Nanobody recognition of a four-helix bundle protein

The target is a four-helix bundle protein from an unclassified member of the Chloroflexota, and the sequence may represent one domain of it. The binder is a 125-residue nanobody.

Target sequence: MGQALAPPQKAIHSYEDIEAFQRAMTLLKPIHELALSLPDYERFDLASQMRRACKSIPANIAEGYGKKRSAKDFRSYLANALGSTNELLVHLQIAQSLGYIKVEESETLIDDYRIVGKQLTRLMERWR

Starting nanobody: QVQLQESGGGLVQPGGSLRLSCAASGFTIIYYAMGWFRQAPGKEREFVAASYGNNVFTNYADSVKGRFTISTDNAKNTVYLQMNSLNSGDTAVYYCAAGRNASGPLTAPSEAAYWGQGTQVTVSS

Folding the sequences together gives this model.
């Protein structure tokens, strides 16, 4: 049974209210399913990197939020989450290039992670 | 080709239960927000329930909260709507819908990329 999705928030009272966190959480199962579908010789290589990167994104957002009283510290963790987002985008592109995954489904995930990246950038810009 | 095929509708007494099924083909439901909408005669199609990120989050219309439950069976590529404590206000054609991505939104008809044909639910008074 899934958790109820919180309505969009203009005020942030928890890291769980952050849109990028919510979106990154919804992408965990799709990424793990995709990673499982890769050839077995990628299990400890590309697949492992994809699993690590997708978890790193919400983890860095939450950790940064815990240090939000320092805008510099919060933004630093958000930049780390953005870095992991870009890394994962490249992993998806590599999987496409090597013919491992269906273009339509990978394009859906790529579009979702591009939105995560934009959300992180907007949050960094507005958090002083 | 993408297809959503609903089943499980029918005639039920007030207070009764029904379970709707939506079998998807041509795509894998884990990659998409999946949901249910309904349309009563003379009314606009309205949101009922959605599953985001394969049930990481769910959303329900206020009128069905606590009575309806959305769930998935990934092995069967199927989405369910368990409907309990039905009343005459639940009489409608129920449509399965898929969003454009896993994270939604999927709370308005314009946000659906794919639709099923619909299944009639009638709650007799």
């Amino acid at each position: 049974m899934g958790q109820a999705l919180a309505p969009p928030q203009k005020a942030i009272h928890s890291y769980e209210d952050i849109e990028a966190f919510q979106r990154a959480m919804t992408l965990l199962k799709p990424i793990h399913e995709l990673a499982l579908s890769l050839p077995d010789y990628e299990r400890f290589d590309l697949a492992s990197q994809m699993r690590r990167a997708c978890k790193s994104i919400p983890a860095n957002i939450a950790e940064g939020y815990g240090k939000k009283r320092s805008a510099k510290d919060f933004r630093s963790y958000l930049a780390n989450a953005l870095g992991s987002t870009n890394e994962l985008l490249v992993h998806l592109q590599i999987a496409q290039s090597l013919g491992y995954i269906k273009v339509e489904e990978s394009e859906t995930l790529i579009d979702d992670y591009r939105i995560v990246g934009k959300q992180l950038t907007r949050l960094m810009e507005r958090w002083r | 080709q993408v297809q959503l095929q609903e089943s499980g509708g029918g005639l039920v007494q007030p207070g009764g239960s029904l379970r709707l099924s939506c079998a998807a083909s041509g795509f894998t439901i884990i990659y998409y927000a999946m949901g249910w909408f309904r349309q009563a005669p003379g009314k606009e199609r309205e949101f009922v329930a959605a599953s985001y990120g394969n049930n990481v989050f769910t959303n329900y219309a206020d009128s069905v909260k606590g009575r309806f439950t959305i769930s998935t069976d990934n092995a069967k590529n199927t989405v369910y709507l368990q409907m309990n404590s039905l009343n005459s206000g639940d009489t409608a054609v129920y449509y399965c819908a898929a969003g454009r991505n896993a994270s939604g939104p999927l709370t308005a008809p314009s946000e659906a990329a794919y639709w099923g044909q619909g299944t009639q639910v009638t709650v007799s008074s």

The site lies mainly on two helical stretches of the target, Q22 to S37 and E104 to D112. It combines nonpolar side chains (M25, L27, P30, L34, L109) with acidic ones (E33, E104, E105, D111, D112) and the basic R23 and K29. In the starting complex, the nanobody's CDR1 loop lies across target P30 and E105. CDR2 covers target M25 to K29 and touches the N-terminal tail, while CDR3 reaches target R23 and D112.

All structures here are computed, and every effect on binding is a prediction drawn from them, not a measurement. Residues are numbered sequentially along each chain rather than by an antibody scheme. Mutations are always in the binder, and each design is made from and compared with the best so far, called the working design.

1. Owing to I30->L and Y31->F in CDR1 and N54->F in CDR2, the complex is predicted to weaken greatly. In the starting binder, I30 rests against target K29 and E33, Y31 covers target P30, L34, E105 and L109, and the backbone of N54 hydrogen-bonds to target K29. The variant has no reliable pose, so its contacts cannot be read. A reshaped side chain at 30 or a bulky ring at 54 may fit poorly near target K29, but neither is tested alone. The mutations are dropped.

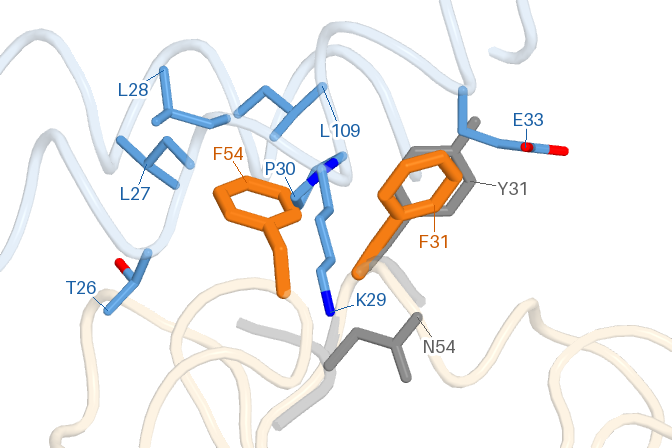
Y31->F and N54->F, laid onto the earlier pose near target K29, P30, E33 and L109, with old side chains gray, new ones orange and target residues blue. Dashes in these pictures mark polar contacts in a single prediction; the description keeps to bonds found in a majority of the models.

2. With T28->R and Y31->F in CDR1 and S103->T in CDR3, the target is predicted to be engaged better than by the working design. Binder T28 hydrogen-bonds to target E105, whereas the longer, positive arginine forms salt bridges with both E33 and E105. F31 keeps the tyrosine's packing partners without needing a hydroxyl. T103 makes no stable contact in this model, giving up the serine's hydrogen bonds to target R23 and D112. The pose shifts, bringing binder Y32 and R100 to target E104 and loosening the hold of CDR2 on target Q3. Charge pairing plausibly contributes, though the gain belongs to the set. All three mutations are carried forward.

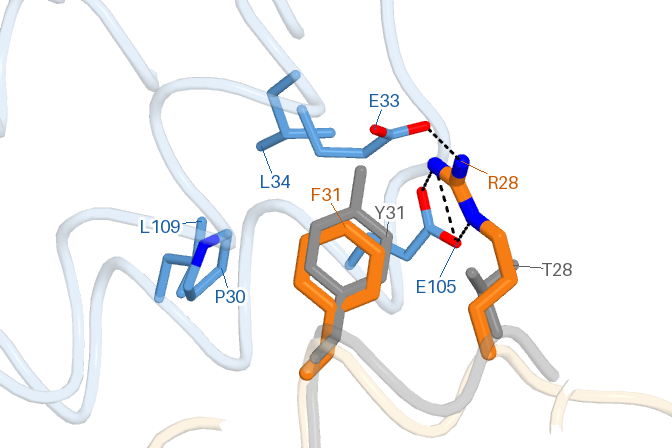
Y31->F and T28->R beside target P30, E33, L34, E105 and L109.

3. If I30->L, F31->A and Y32->W are introduced into CDR1, binding is expected to weaken sharply. In the working design, I30 and F31 together cover the surface around target P30, and Y32 hydrogen-bonds to target E104. No dependable pose emerges for the variant. Alanine removes the ring that lies on target L34 and L109, and tryptophan lacks the tyrosine hydroxyl, so several losses may add up. The working design stands.

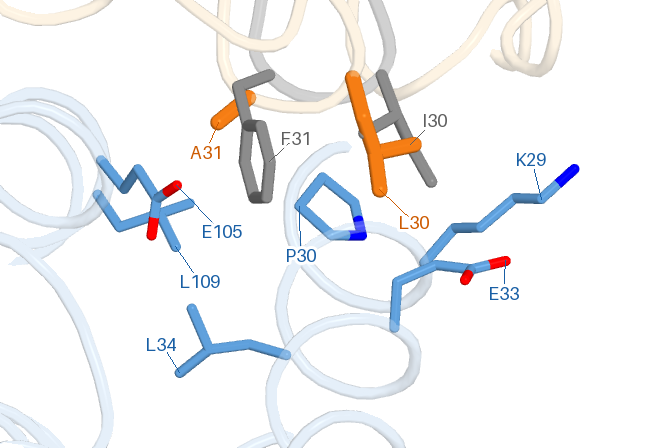
F31->A and I30->L near target K29, P30, E33, L34 and L109.

4. The A102->N variant, altered in CDR3, is predicted to be a far worse binder than the working design. The backbone hydrogen bond from this position to target D112 survives, and the asparagine adds packing against target L27. The pose moves, however. Binder T103 gains contact with target R23 and L27, but Y32 and R100 lose target E104, and V56 leaves target M25. A larger, polar side chain beside a leucine may be accommodated only at a cost elsewhere. Alanine is retained.

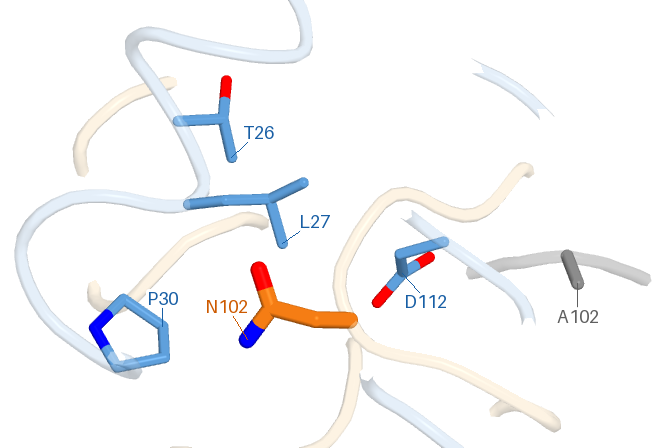
A102->N near target T26, L27, P30 and D112, with the old binder laid onto the new pose.

5. For N101->T in CDR3, the predicted effect on affinity is beneficial. Asparagine and threonine both hydrogen-bond to target D112, and no other contact changes, so the contacts do not explain the gain. One possibility is that the compact, beta-branched threonine steadies the loop while still offering a donor to the carboxylate. T101 joins the working design.

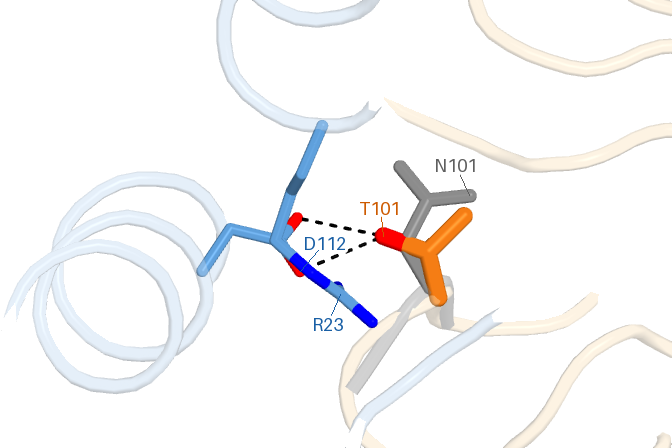
N101->T with target R23 and D112.

6. In this model, N54->G and V56->F in CDR2, together with G104->A in CDR3, appear to leave the binder better at binding the target. Glycine keeps the hydrogen bond to target K29, which uses the binder's backbone and needs no side chain. F56 lies on target M25 and T26 as valine does, but offers a broader nonpolar face, and A104 only grazes target R23 and D112. As the pose adjusts, binder Y32 settles against target T108, and T101 against T108 and D112. Binder R28 loses its salt bridge to target E33, and A102 its packing on target D111. The individual contributions are unresolved, and all three mutations are kept.

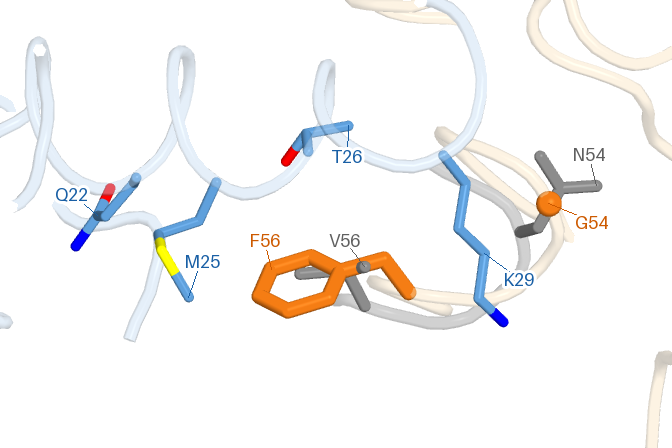
V56->F and N54->G beside target Q22, M25, T26 and K29.

7. Owing to A108->L in CDR3, the predicted strength of the complex hardly changes. Neither side chain makes lasting contact with the target, so the added nonpolar surface presumably has nothing there to bury itself against. The working design keeps alanine.

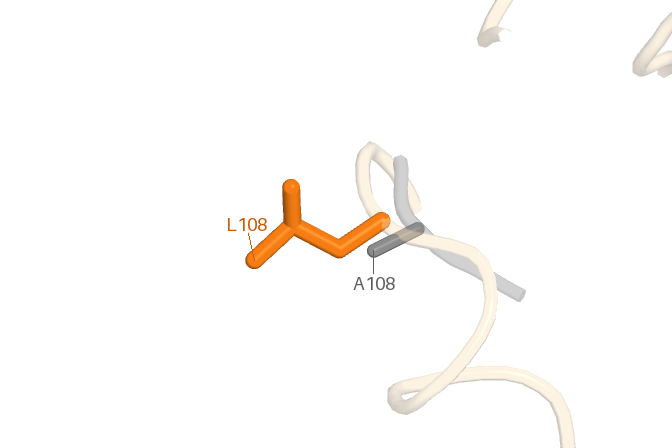
A108->L, with no target residue close enough to be drawn.

8. With G53->Y and F57->L in CDR2 and T103->D in CDR3, the target is predicted to be engaged far less well. Where glycine merely skims the surface, Y53 packs against target T26, L27 and P30 and hydrogen-bonds to D112. L57 rests on target T26, which the phenylalanine only brushes. By this stage, however, the working design's T103 hydrogen-bonds to target R23 and D112 and packs against them, T26 and L27. Aspartate keeps none of this, perhaps because D112 repels it. The pose shifts, and binder Y32 and T101 lose their packing on target T108. The new contacts evidently do not compensate, and the set is discarded.

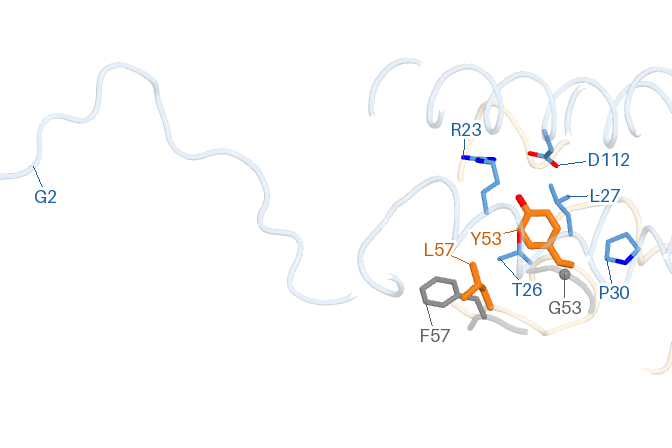
G53->Y and F57->L near target R23, T26, L27, P30 and D112.

9. If I30->R, F56->I and T103->I are introduced, one in each CDR, binding is expected to fall steeply. The variant cannot be placed on the target with confidence. Arginine at 30 could in principle pair with target E33, but it also brings positive charge near K29. I56 gives up the ring on target M25 and T26, and I103 has no hydroxyl for target R23 and D112. Any of these could matter, and none is adopted.

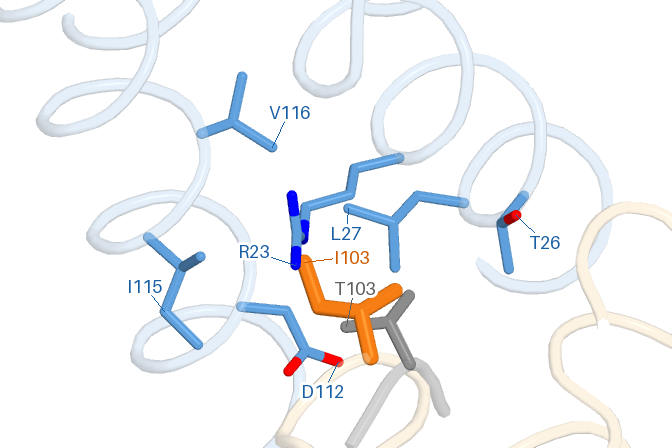
T103->I near target R23, T26, L27 and D112.

10. The variant carrying R28->K and F31->K in CDR1 and F56->Y in CDR2 is predicted to be a much worse binder than the working design. K28 does not hold the arginine's salt bridge to target E105. K31 takes it over, but loses the ring's packing on target P30, L34 and L109. Y56 still lies on target M25 and T26, while the pose shifts and binder G54 loses its hydrogen bond to target K29. Relocating a salt bridge at the expense of nonpolar packing seems a poor exchange. The working design is unchanged.

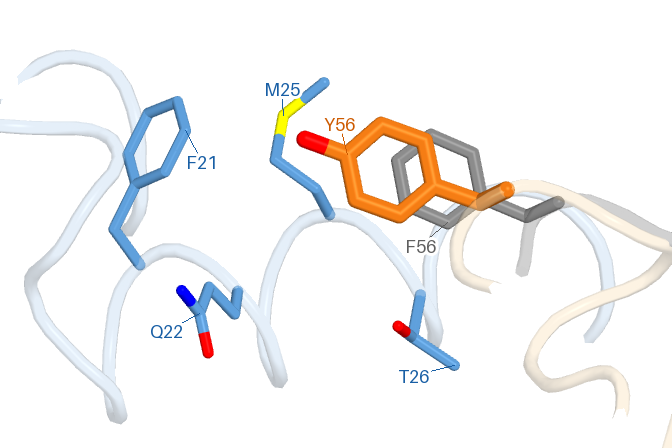
F56->Y beside target F21, Q22, M25 and T26.

11. For G53->Q in CDR2, the predicted effect on affinity is strongly detrimental. Glycine lies lightly over target T26, K29 and P30. Glutamine packs against P30, but binder G54 loses its backbone hydrogen bond to target K29, and F56 loses target T26. The side chain probably props the loop away from the helix, a reading compatible with the poor result of the design containing Y53. Glycine stays.

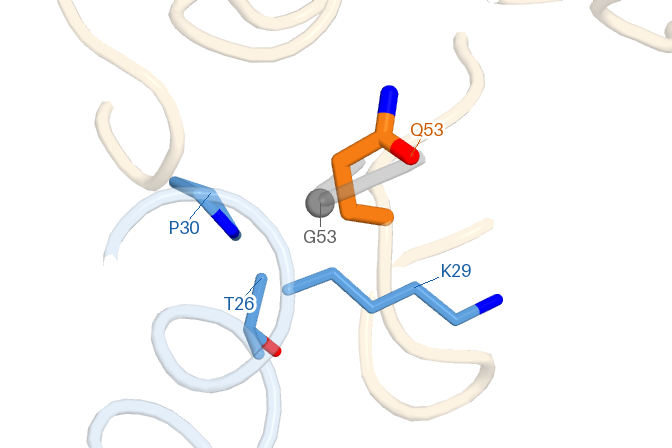
G53->Q beside target T26, K29 and P30.

12. In this model, I30->T and Y32->M in CDR1, with A102->E in CDR3, appear to leave the binder far worse at binding the target. No trustworthy pose is found. Threonine offers less nonpolar surface than I30 to target K29, P30 and E33, and methionine replaces the ring resting on target T108. Glutamate puts a negative charge at a position whose backbone binds target D112. Repulsion is plausible, although the result with N102 suggests that size alone may be a problem. These mutations are set aside.

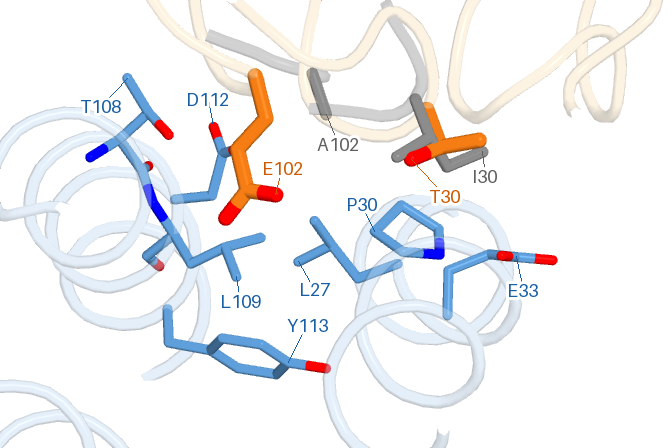
A102->E and I30->T, laid onto the earlier pose near target L27, P30, E33 and D112.

13. Owing to F31->Y, F56->V and T101->N, which restore a starting residue in each CDR, the complex is predicted to weaken. Y31 keeps target P30, E105 and L109 but loses L34. N101 still hydrogen-bonds to target D112 but lacks the threonine's packing on T108. V56 holds target M25 and T26 and adds K29, and binder F57 gains target M25. The decline agrees with the earlier advantage of threonine at 101, but does not establish what either phenylalanine contributes. The reversions are not kept.

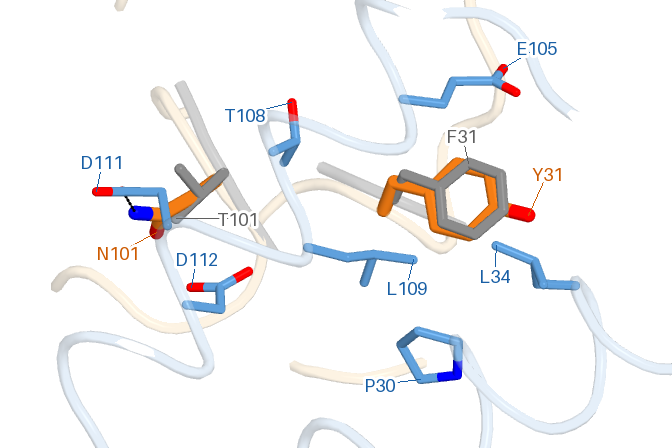
F31->Y and T101->N near target P30, L34, E105, T108, L109 and D112.

14. With I30->R in CDR1 and Y52->S and F57->S in CDR2, the target is predicted to be engaged much more weakly. Again the variant has no credible pose. It replaces the isoleucine that fits against target K29, P30 and E33. Binder Y52 and F57 make only glancing contact near target T26, but their rings may support the shape of CDR2 in a way serines cannot. The causes cannot be separated, and the working design remains.

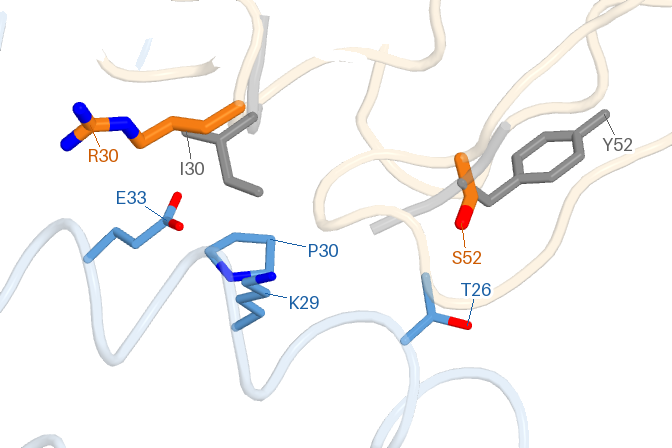
I30->R and Y52->S near target T26, K29, P30 and E33.

15. If R28->I is introduced into CDR1, binding is expected to weaken greatly. Isoleucine still touches target E105, but nonpolar packing replaces the salt bridge, and no other contact changes. This single mutation suggests that the charge pair matters, while the design containing K28 hints that arginine's reach and geometry may count too. Arginine is retained.

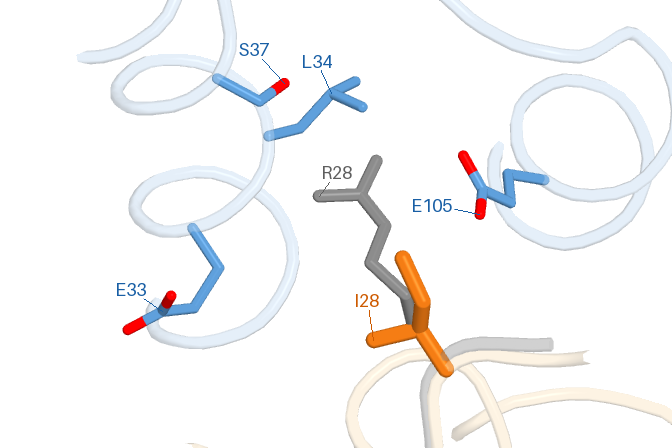
R28->I beside target E33, L34, S37 and E105.

The best design overall is design 6, which carries T28->R, Y31->F, N54->G, V56->F, N101->T, S103->T and G104->A. It is predicted to bind far better than the starting nanobody, and its interface is modelled with confidence.

Final nanobody: QVQLQESGGGLVQPGGSLRLSCAASGFRIIFYAMGWFRQAPGKEREFVAASYGGNFFTNYADSVKGRFTISTDNAKNTVYLQMNSLNSGDTAVYYCAAGRTATAPLTAPSEAAYWGQGTQVTVSS

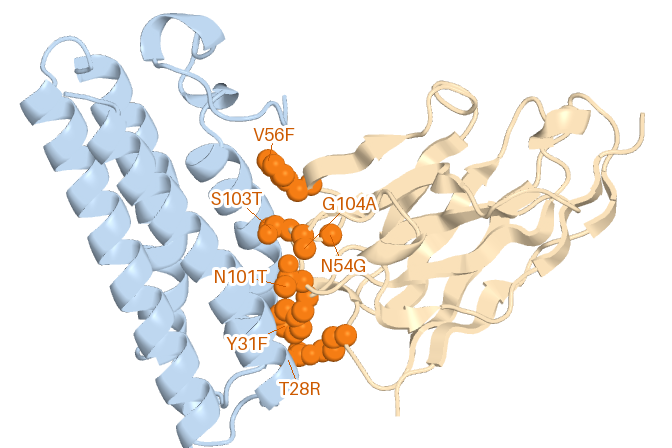
The whole final complex, with the target pale blue, the binder pale orange and the side chains that differ from the start shown as orange spheres.

Against this target, the predictions favor a CDR1 with arginine at 28 to pair with target E105, isoleucine at 30 against target K29, P30 and E33, and phenylalanine at 31 over target P30, L34 and L109. Binder Y32 adds packing on target T108. In CDR2 they favor glycine at 53 and 54, with the backbone of 54 reaching target K29, and phenylalanine at 56 on target M25 and T26. In CDR3 they favor small residues around target D112: threonines at 101 and 103 supply hydrogen bonds and packing, and alanine at 102 binds through its backbone.

The clearest changes to avoid, each tested alone, are a nonpolar replacement for binder R28 and larger side chains at 53 or 102. Replacing I30, removing the ring at 31 and placing acidic residues near target D112 also accompany large predicted losses, though only in combination with other mutations. Added bulk away from the interface, as at binder position 108, brings no predicted gain.